Swapping residues in an antibody against a histidine kinase

The target is the PAS/PAC sensor hybrid histidine kinase from Caballeronia, possibly just one of its domains: MVRVLVVDDEPAIADSLSIILKDAGYEVASAADGRSALAMATEWRPDIILSDLTMPRMGGEELLRRLKRTHALAHVPMIAMSALAPRAGLGFAGFLQKPFSILAMLKLIKKTAS

The starting antibody Fv, with VH and VL each numbered sequentially: VH: EVQLVESGGGLVKPGGSLKLSCTASGFTFSNYDMSWVRQTPEKRLEWVAFINYKLGNKYYPDTVKGRFTISRDNAENTLYLQMSSLKSEDTAIYYCARHKALSFKYWGLGTTLTVSS VL: DIQMTQSPSSLSASLGGRVTITCKASQDIYNKLAWYQHKPGKGPRLLIHYASKLLPGIPSRFSGSGSGRDYSFSISNLEPEDVATYYCLQDDGPYSFGAGTKLELK

Predicted complex (target, then binder):
């Protein structure tokens, strides 16, 4: 079962995405910021991370940088969720522009997990 | 119970080569990241190689990069360290370690490499 | 690379006593720090990971704390079997260990 870590500081969004992804057959965990996400990724070992870019304490770009320098986690693809596209060349595996459809999200996750 | 047994250590002259082996038992070897860690004569611990279980990505510190190669044979539950262009600074006890998340949870007893003229 | 400064290099303490060992990182390591016990002729034993989380089966007299760059490890109610060398390990970047602390009982 593919493990998806959802990282978003808005509880309503994190909860909604988690329900949708669980219904789609994914194992799901969530975190409210990049620091909590890094701790969760270390112990739970997700297959994909779906993360907002703007969050308190540690945002999505810093989270990406930390994952890439951690040998056990460097291979985990990270999909950005944001109103604006992240800078090119940072190494995100994909991007979902807010607001995005459930179908767009599921399609990108399936493509990225393959 | 988890067991890791290193072998293949010995005495080698500078510039020589040696291959270490580590046989694993008591767990599903193919599901775990593995590393080699060494203890120098000064009792310092140094990580020397890492191999990811899923994609096989390999990482090394600059001190051994280009000279050491980590590899694994999942069918034989065996981890390897191929060492070449050996230097006196490579003299150490070499441990095989299984990761739990990022930490080195299980270690073998080690095998000794001495690099001396 | 991340440098780990471990203090002190050696300790001598009485049975039943308490000791504290520190590690300072050259930069923030986000609590990605482990503590190991090492006895001659054996592989190192993981005691604590993520700065403060005890592994299952490790006695509660061992503890860890800290954040950012500054981390501490303590042993209370010292027992004869605690004679060992202790190391910290950071795992935020390329793994690096502290220089070790040799603990002896008086």
């Amino acid at each position: 079962m593919v493990r998806v870590l959802v990282v978003d500081d808005e509880p309503a969004i994190a909860d909604s995405l988690s329900i949708i992804l669980k219904d789609a057959g994914y194992e799901v965990a969530s975190a409210a910021d990049g620091r909590s996400a890094l701790a969760m990724a270390t112990e739970w070992r997700p297959d994909i991370i779906l993360s907002d870019l703007t969050m308190p304490r540690m945002g999505g770009e810093e989270l990406l940088r930390r994952l890439k320098r951690t040998h056990a986690l460097a291979h985990v693809p990270m999909i950005a969720m944001s109103a604006l596209a992240p800078r090119a060349g940072l190494g995100f595996a994909g991007f979902l522009q807010k607001p995005f459809s459930i179908l767009a999200m599921l399609k990108l996750i399936k493509k990225t997990a393959s | 119970e988890v067991q890791l047994v290193e072998s293949g250590g010995g005495l080698v002259k500078p510039g020589g080569s040696l291959k270490l082996s580590c046989t694993a038992s008591g767990f599903t070897f193919s599901n775990y990241d593995m590393s080699w860690v060494r203890q120098t004569p000064e009792k310092r611990l140094e990580w020397v190689a890492f191999i990811n279980y899923k994609l096989g990505n390999k990482y090394y510190p600059d001190t051994v990069k280009g000279r050491f190669t980590i590899s694994r044979d999942n069918a034989e539950n065996t981890l390897y360290l191929q060492m070449s262009s050996l230097k006196s600074e490579d003299t150490a006890i070499y441990y095989c370690a299984r990761h739990k998340a990022l930490s080195f949870k299980y270690w073998g007893l080690g095998t000794t490499l001495t690099v001396s003229s | 690379d991340i440098q780990m400064t471990q203090s002190p290099s050696s300790l001598s303490a009485s049975l039943g006593g308490r000791v504290t060992i520190t590690c300072k990182a050259s930069q923030d390591i986000y609590n990605k720090l482990a503590w190991y016990q090492h006895k001659p002729g054996k592989g190192p034993r993981l005691l604590i990971h993520y700065a403060s989380k005890l592994l299952p089966g490790i006695p509660s007299r061992f503890s860890g704390s800290g954040s950012g760059r500054d981390y501490s490890f303590s042993i209370s109610n010292l027992e004869p079997e605690d004679v060992a060398t202790y190391y910290c390990l950071q795992d935020d970047g390329p793994y690096s260990f502290g220089a070790g602390t040799k603990l002896e009982l008086k």

All structures and changes in binding here come from prediction, not from measurement.

The first step swaps L to I at VH position 102, in CDR-H3. It ranks better and becomes the running best. Leucine lies against target T42 and T70, and isoleucine also reaches A72, which suggests that branching nearer the backbone fits this spot. The gain comes even though VH K54 loses its salt bridge to target D47.

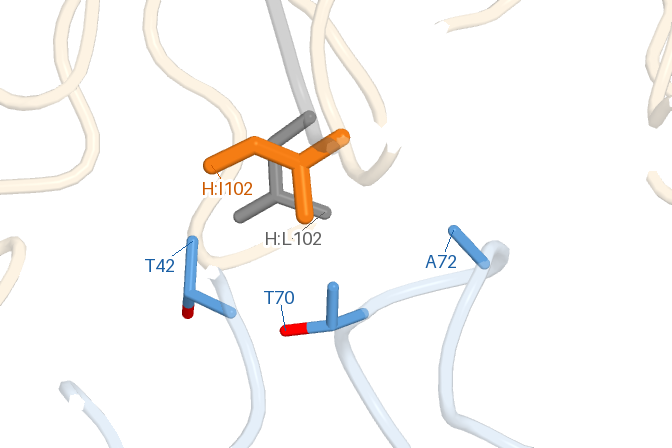
L to I at VH position 102 beside target T42, T70 and A72, with the old side chain gray, the new one orange and target residues blue. Here and below, any dashes link polar atoms that lie close in one sampled model; the discussion ignores those that don't recur across predictions.

The next step swaps Y to F at VH position 59, in CDR-H2, and I to L at VH position 102. The pair scores below the running best. Y59 rests against target H71, but the variant cannot be placed reliably. Restoring leucine undoes the earlier gain, so the missing tyrosine hydroxyl need not be responsible.

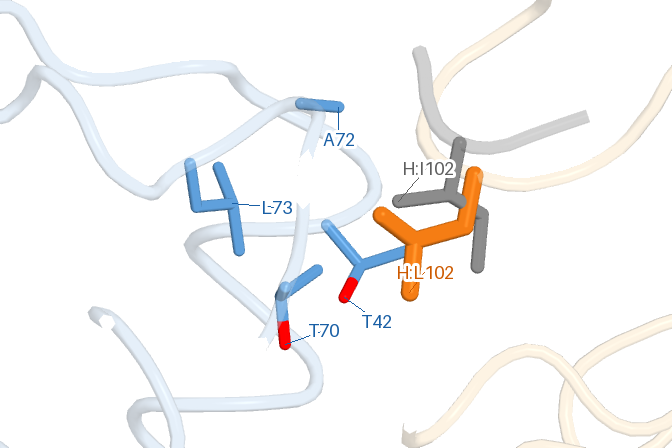
I to L at VH position 102, with target T42, T70, A72 and L73.

D to F at VH position 33, in CDR-H1, comes with Y to W at VL position 30, in CDR-L1. Together they are predicted to be very damaging. In the running best, D33 forms a salt bridge with target R45, and Y30 nestles against target R35, L38, M58 and R66. Phenylalanine cannot pair with a charge and tryptophan may be too bulky, but the variant's geometry is too uncertain to tell.

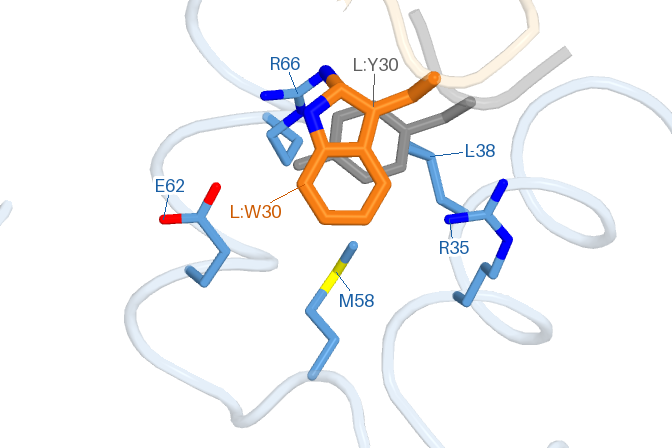
Y to W at VL position 30, with target R35, L38, M58, E62 and R66.

Two VH swaps follow, Y to N at position 59 and I to P at position 102. They are predicted to be tolerated, ranking about level, and the running best stays. N59 still meets target H71, while P102 keeps only T42. New contacts may compensate: VH K54 regains target D47, and VL Y50 and D92 gain hydrogen bonds to target A39 and R69.

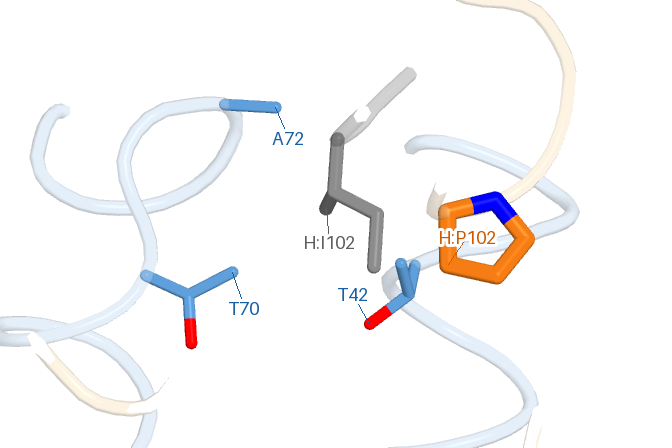
I to P at VH position 102, with target T42, T70 and A72.

This step combines N to H at VH position 52, I to L at VH position 102 and K to F at VL position 32. It ranks far worse. N52 hydrogen-bonds to target H75 and K32 to target T70, a bond that phenylalanine's side chain cannot make. With no dependable model of the complex, the loss cannot be divided among the swaps.

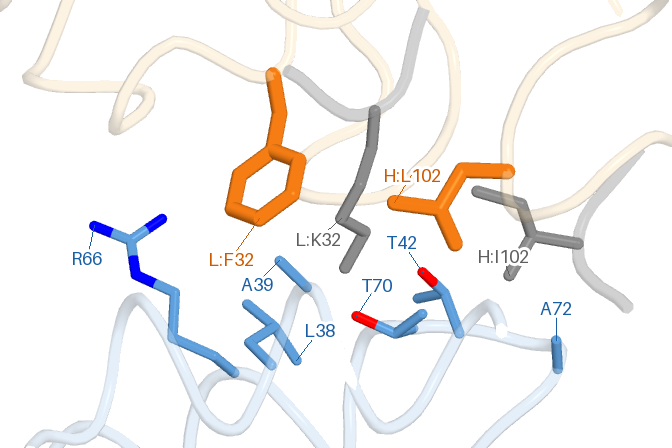
I to L at VH position 102 and K to F at VL position 32, with target L38, T42, T70 and A72.

In VL, K to Q at position 32 accompanies P to D at position 94, in CDR-L3. The result scores far above the running best, and both swaps carry forward. Q32 gives up lysine's contact with target L38 but keeps the hydrogen bond to T70. Where proline only grazes target R69 and H71, D94 hydrogen-bonds to H71, and VL D92 recovers a backbone hydrogen bond to R69. Removing a positive charge and adding a negative one plausibly suits this arginine-rich surface, though neither swap is tested alone.

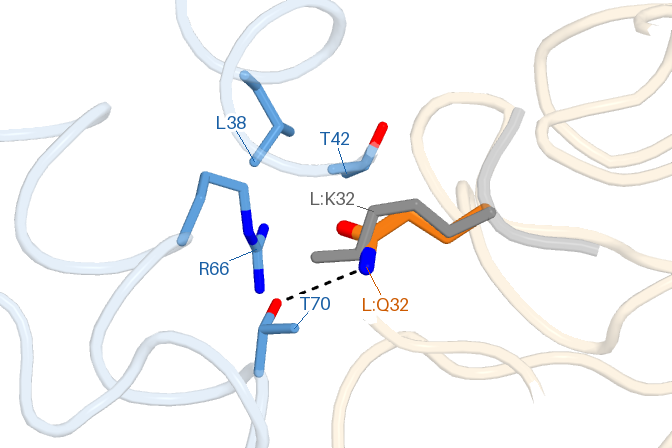
K to Q at VL position 32, with target L38, T42, R66 and T70.

Another VL pair is Y to L at position 30 and D to E at position 92. This variant ranks worse. L30 retains tyrosine's partners and adds target L38. E92 keeps the salt bridges to target R66 and R69, but its backbone hydrogen bond moves from R69 to T70. VL Q32 loses its bond to target T70 and VL Y50 parts from target T42, so the cost may lie in disturbed neighbors.

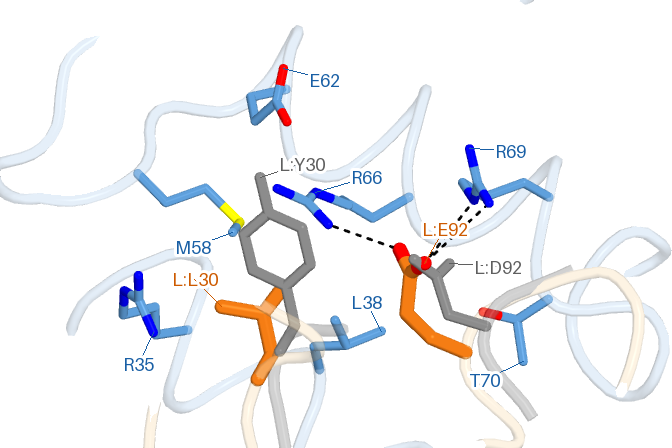
Y to L at VL position 30 and D to E at VL position 92, with target R35, M58, R66, R69 and T70.

N to L at VH position 52, in CDR-H2, is made alone and is predicted to be damaging. Leucine touches target A72 and H75 but cannot supply asparagine's hydrogen bond to H75. Other contacts also go, including the bond from VL Q32 to target T70. A small polar side chain seems to serve better here than extra hydrophobic surface.

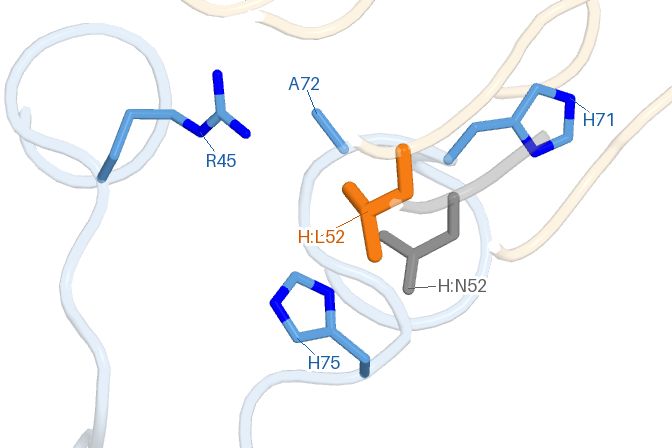
N to L at VH position 52, with target R45, H71, A72 and H75.

The following step swaps I to L at VH position 102 by itself. It scores below the running best. Both residues contact target T42, T70 and L73, but only isoleucine reaches A72, and with leucine VL H49 and Y50 lose touch with target E43 and T42. Because these side chains are isomers, shape is the likely difference.

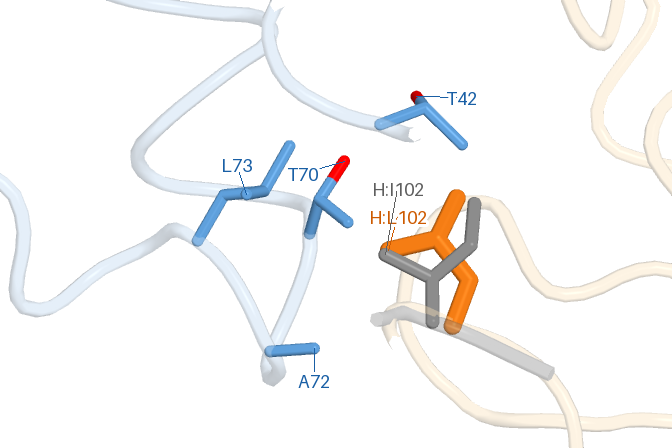
I to L at VH position 102, with target T42, T70, A72 and L73.

With Y to Q at VH position 53, in CDR-H2, the design ranks worse. Tyrosine lies against target R45, whereas glutamine hardly reaches it. An aromatic ring offers arginine a broad, flat face, which probably explains the preference.

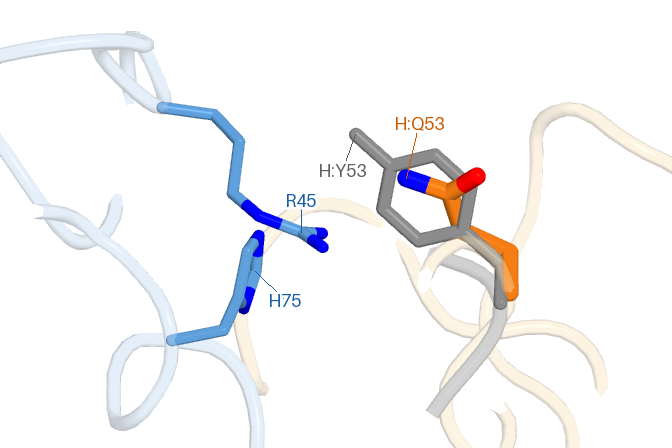
Y to Q at VH position 53, with target R45 and H75.

Next, VL takes D to E at position 92 and Y to W at position 95, both in CDR-L3. The design scores far below the running best. D92 bridges target R66 and R69, and Y95 sits against target H71. Both replacements are larger and could crowd the loop, although no trustworthy arrangement emerges to show this.

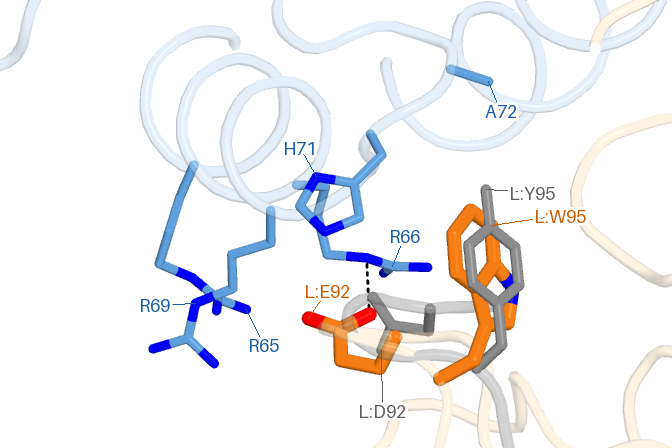
D to E at VL position 92 and Y to W at VL position 95, with target R66, R69 and H71.

I to R at VH position 102 is paired with D to V at VL position 94. The prediction is that this is severely damaging. Arginine brings a long, charged chain to isoleucine's site among target T42, T70, A72 and L73, and valine cannot keep aspartate's hydrogen bond to target H71. Either could matter, and the new contacts remain unresolved.

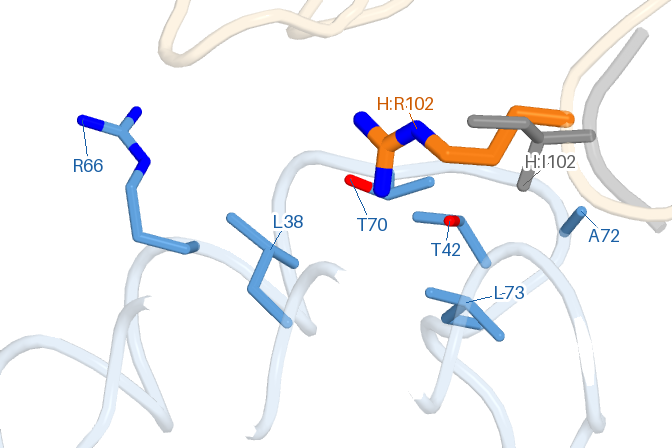
I to R at VH position 102, laid onto the earlier design's pose, with target T42, T70, A72 and L73.

A further step makes three swaps: D to W at VH position 33, Y to R at VL position 30 and G to Q at VL position 93. It ranks far worse, with no reliable placement. By now D33 only brushes target R45 and A72, and G93 skims target R69, T70 and H71, so added bulk may not fit. Arginine at VL position 30 could also repel target R35 and R66.

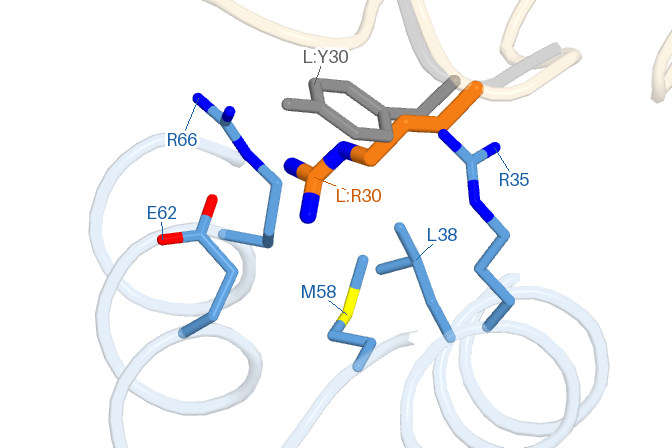
Y to R at VL position 30, laid onto the earlier design's pose, with target R35, M58 and R66.

N to T at VH position 52 and Y to M at VH position 59 join Y to F at VL position 30. These score far below the running best. The original residues engage target H75, H71 and the patch around M58, respectively. The changes look modest, and without a credible model the contacts do not explain so large a drop.

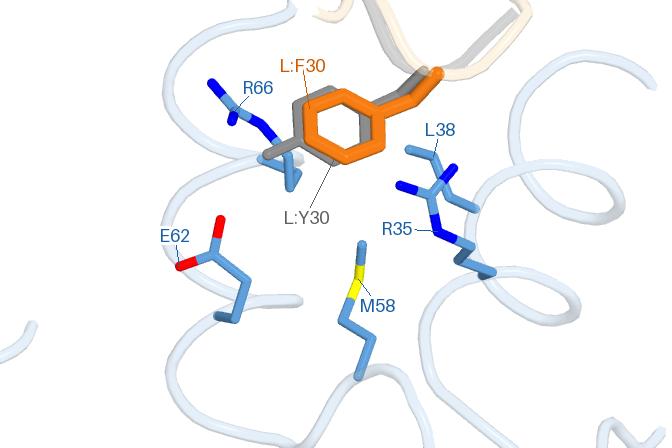
Y to F at VL position 30, laid onto the earlier design's pose, with target R35, M58 and R66.

A to G at VH position 101, in CDR-H3, comes with N to D at VL position 31 and D to E at VL position 91. The combination is predicted to be advantageous and becomes the running best. Alanine contacts target T42 and R45, while glycine merely skims T42 and A72. D31 comes just within reach of target R35, where asparagine has no stable partner, and E91 grazes target T70 as aspartate does. VL D92 adds close contact with target R69. Extra negative charge near R35 may help, but these light contacts do not single out a cause.

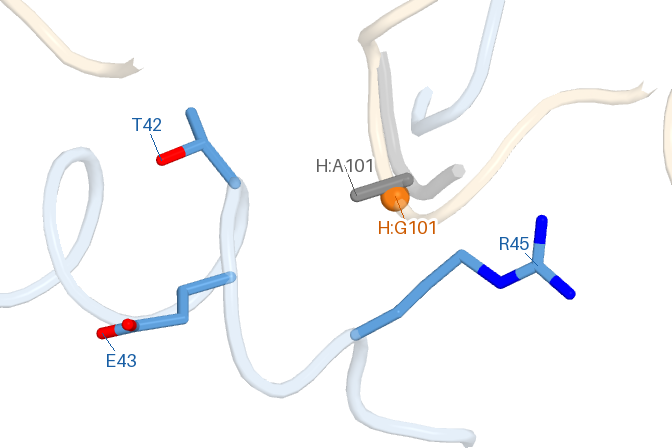
A to G at VH position 101, with target T42, E43 and R45.

The best design overall carries G101 and I102 in VH and D31, Q32, E91 and D94 in VL. It ranks far better than the start, and its interface is predicted with confidence: VH: EVQLVESGGGLVKPGGSLKLSCTASGFTFSNYDMSWVRQTPEKRLEWVAFINYKLGNKYYPDTVKGRFTISRDNAENTLYLQMSSLKSEDTAIYYCARHKGISFKYWGLGTTLTVSS VL: DIQMTQSPSSLSASLGGRVTITCKASQDIYDQLAWYQHKPGKGPRLLIHYASKLLPGIPSRFSGSGSGRDYSFSISNLEPEDVATYYCLQEDGDYSFGAGTKLELK

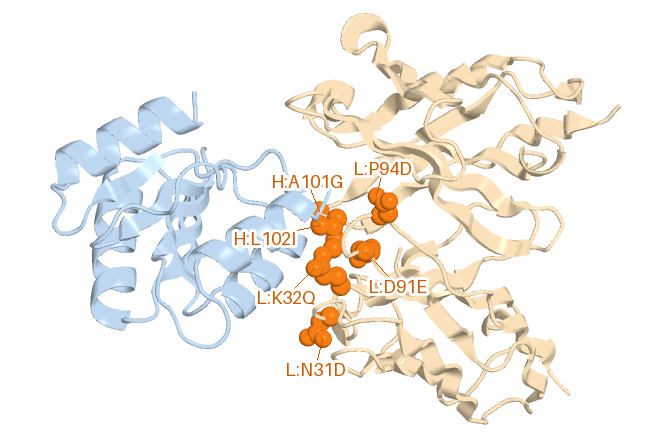
The whole final complex, with the target pale blue, the binder pale orange and side chains that differ from the start as orange spheres.

Against this target, the predictions favor acidic VL residues facing the arginines: D92 for target R66 and R69, and D28 for target R35. VL K53 supplies the opposite charge for target E43. They also favor polar side chains that hydrogen-bond along the target's loop, with VL Q32 at T70, VL D94 at H71 and VH N52 at H75.

At VH position 102, isoleucine is preferred to leucine, although proline is tolerated alongside a second swap. Aromatic residues carry much of the remaining modelled interface. VH Y53 meets target R45, VL Y30 covers the patch around target M58, and VL Y50 meets target A39 and T42. VH W47, F50 and Y59 join VL Y95 around target H71, though position 59 may not need a ring.

The predictions argue against a hydrophobic replacement for VH N52 and against giving up the ring of VH Y53. Variants that replace VL Y30, lengthen VL D92, or introduce tryptophan or arginine all rank worse too, but these swaps come only in combinations, so each is a tentative warning.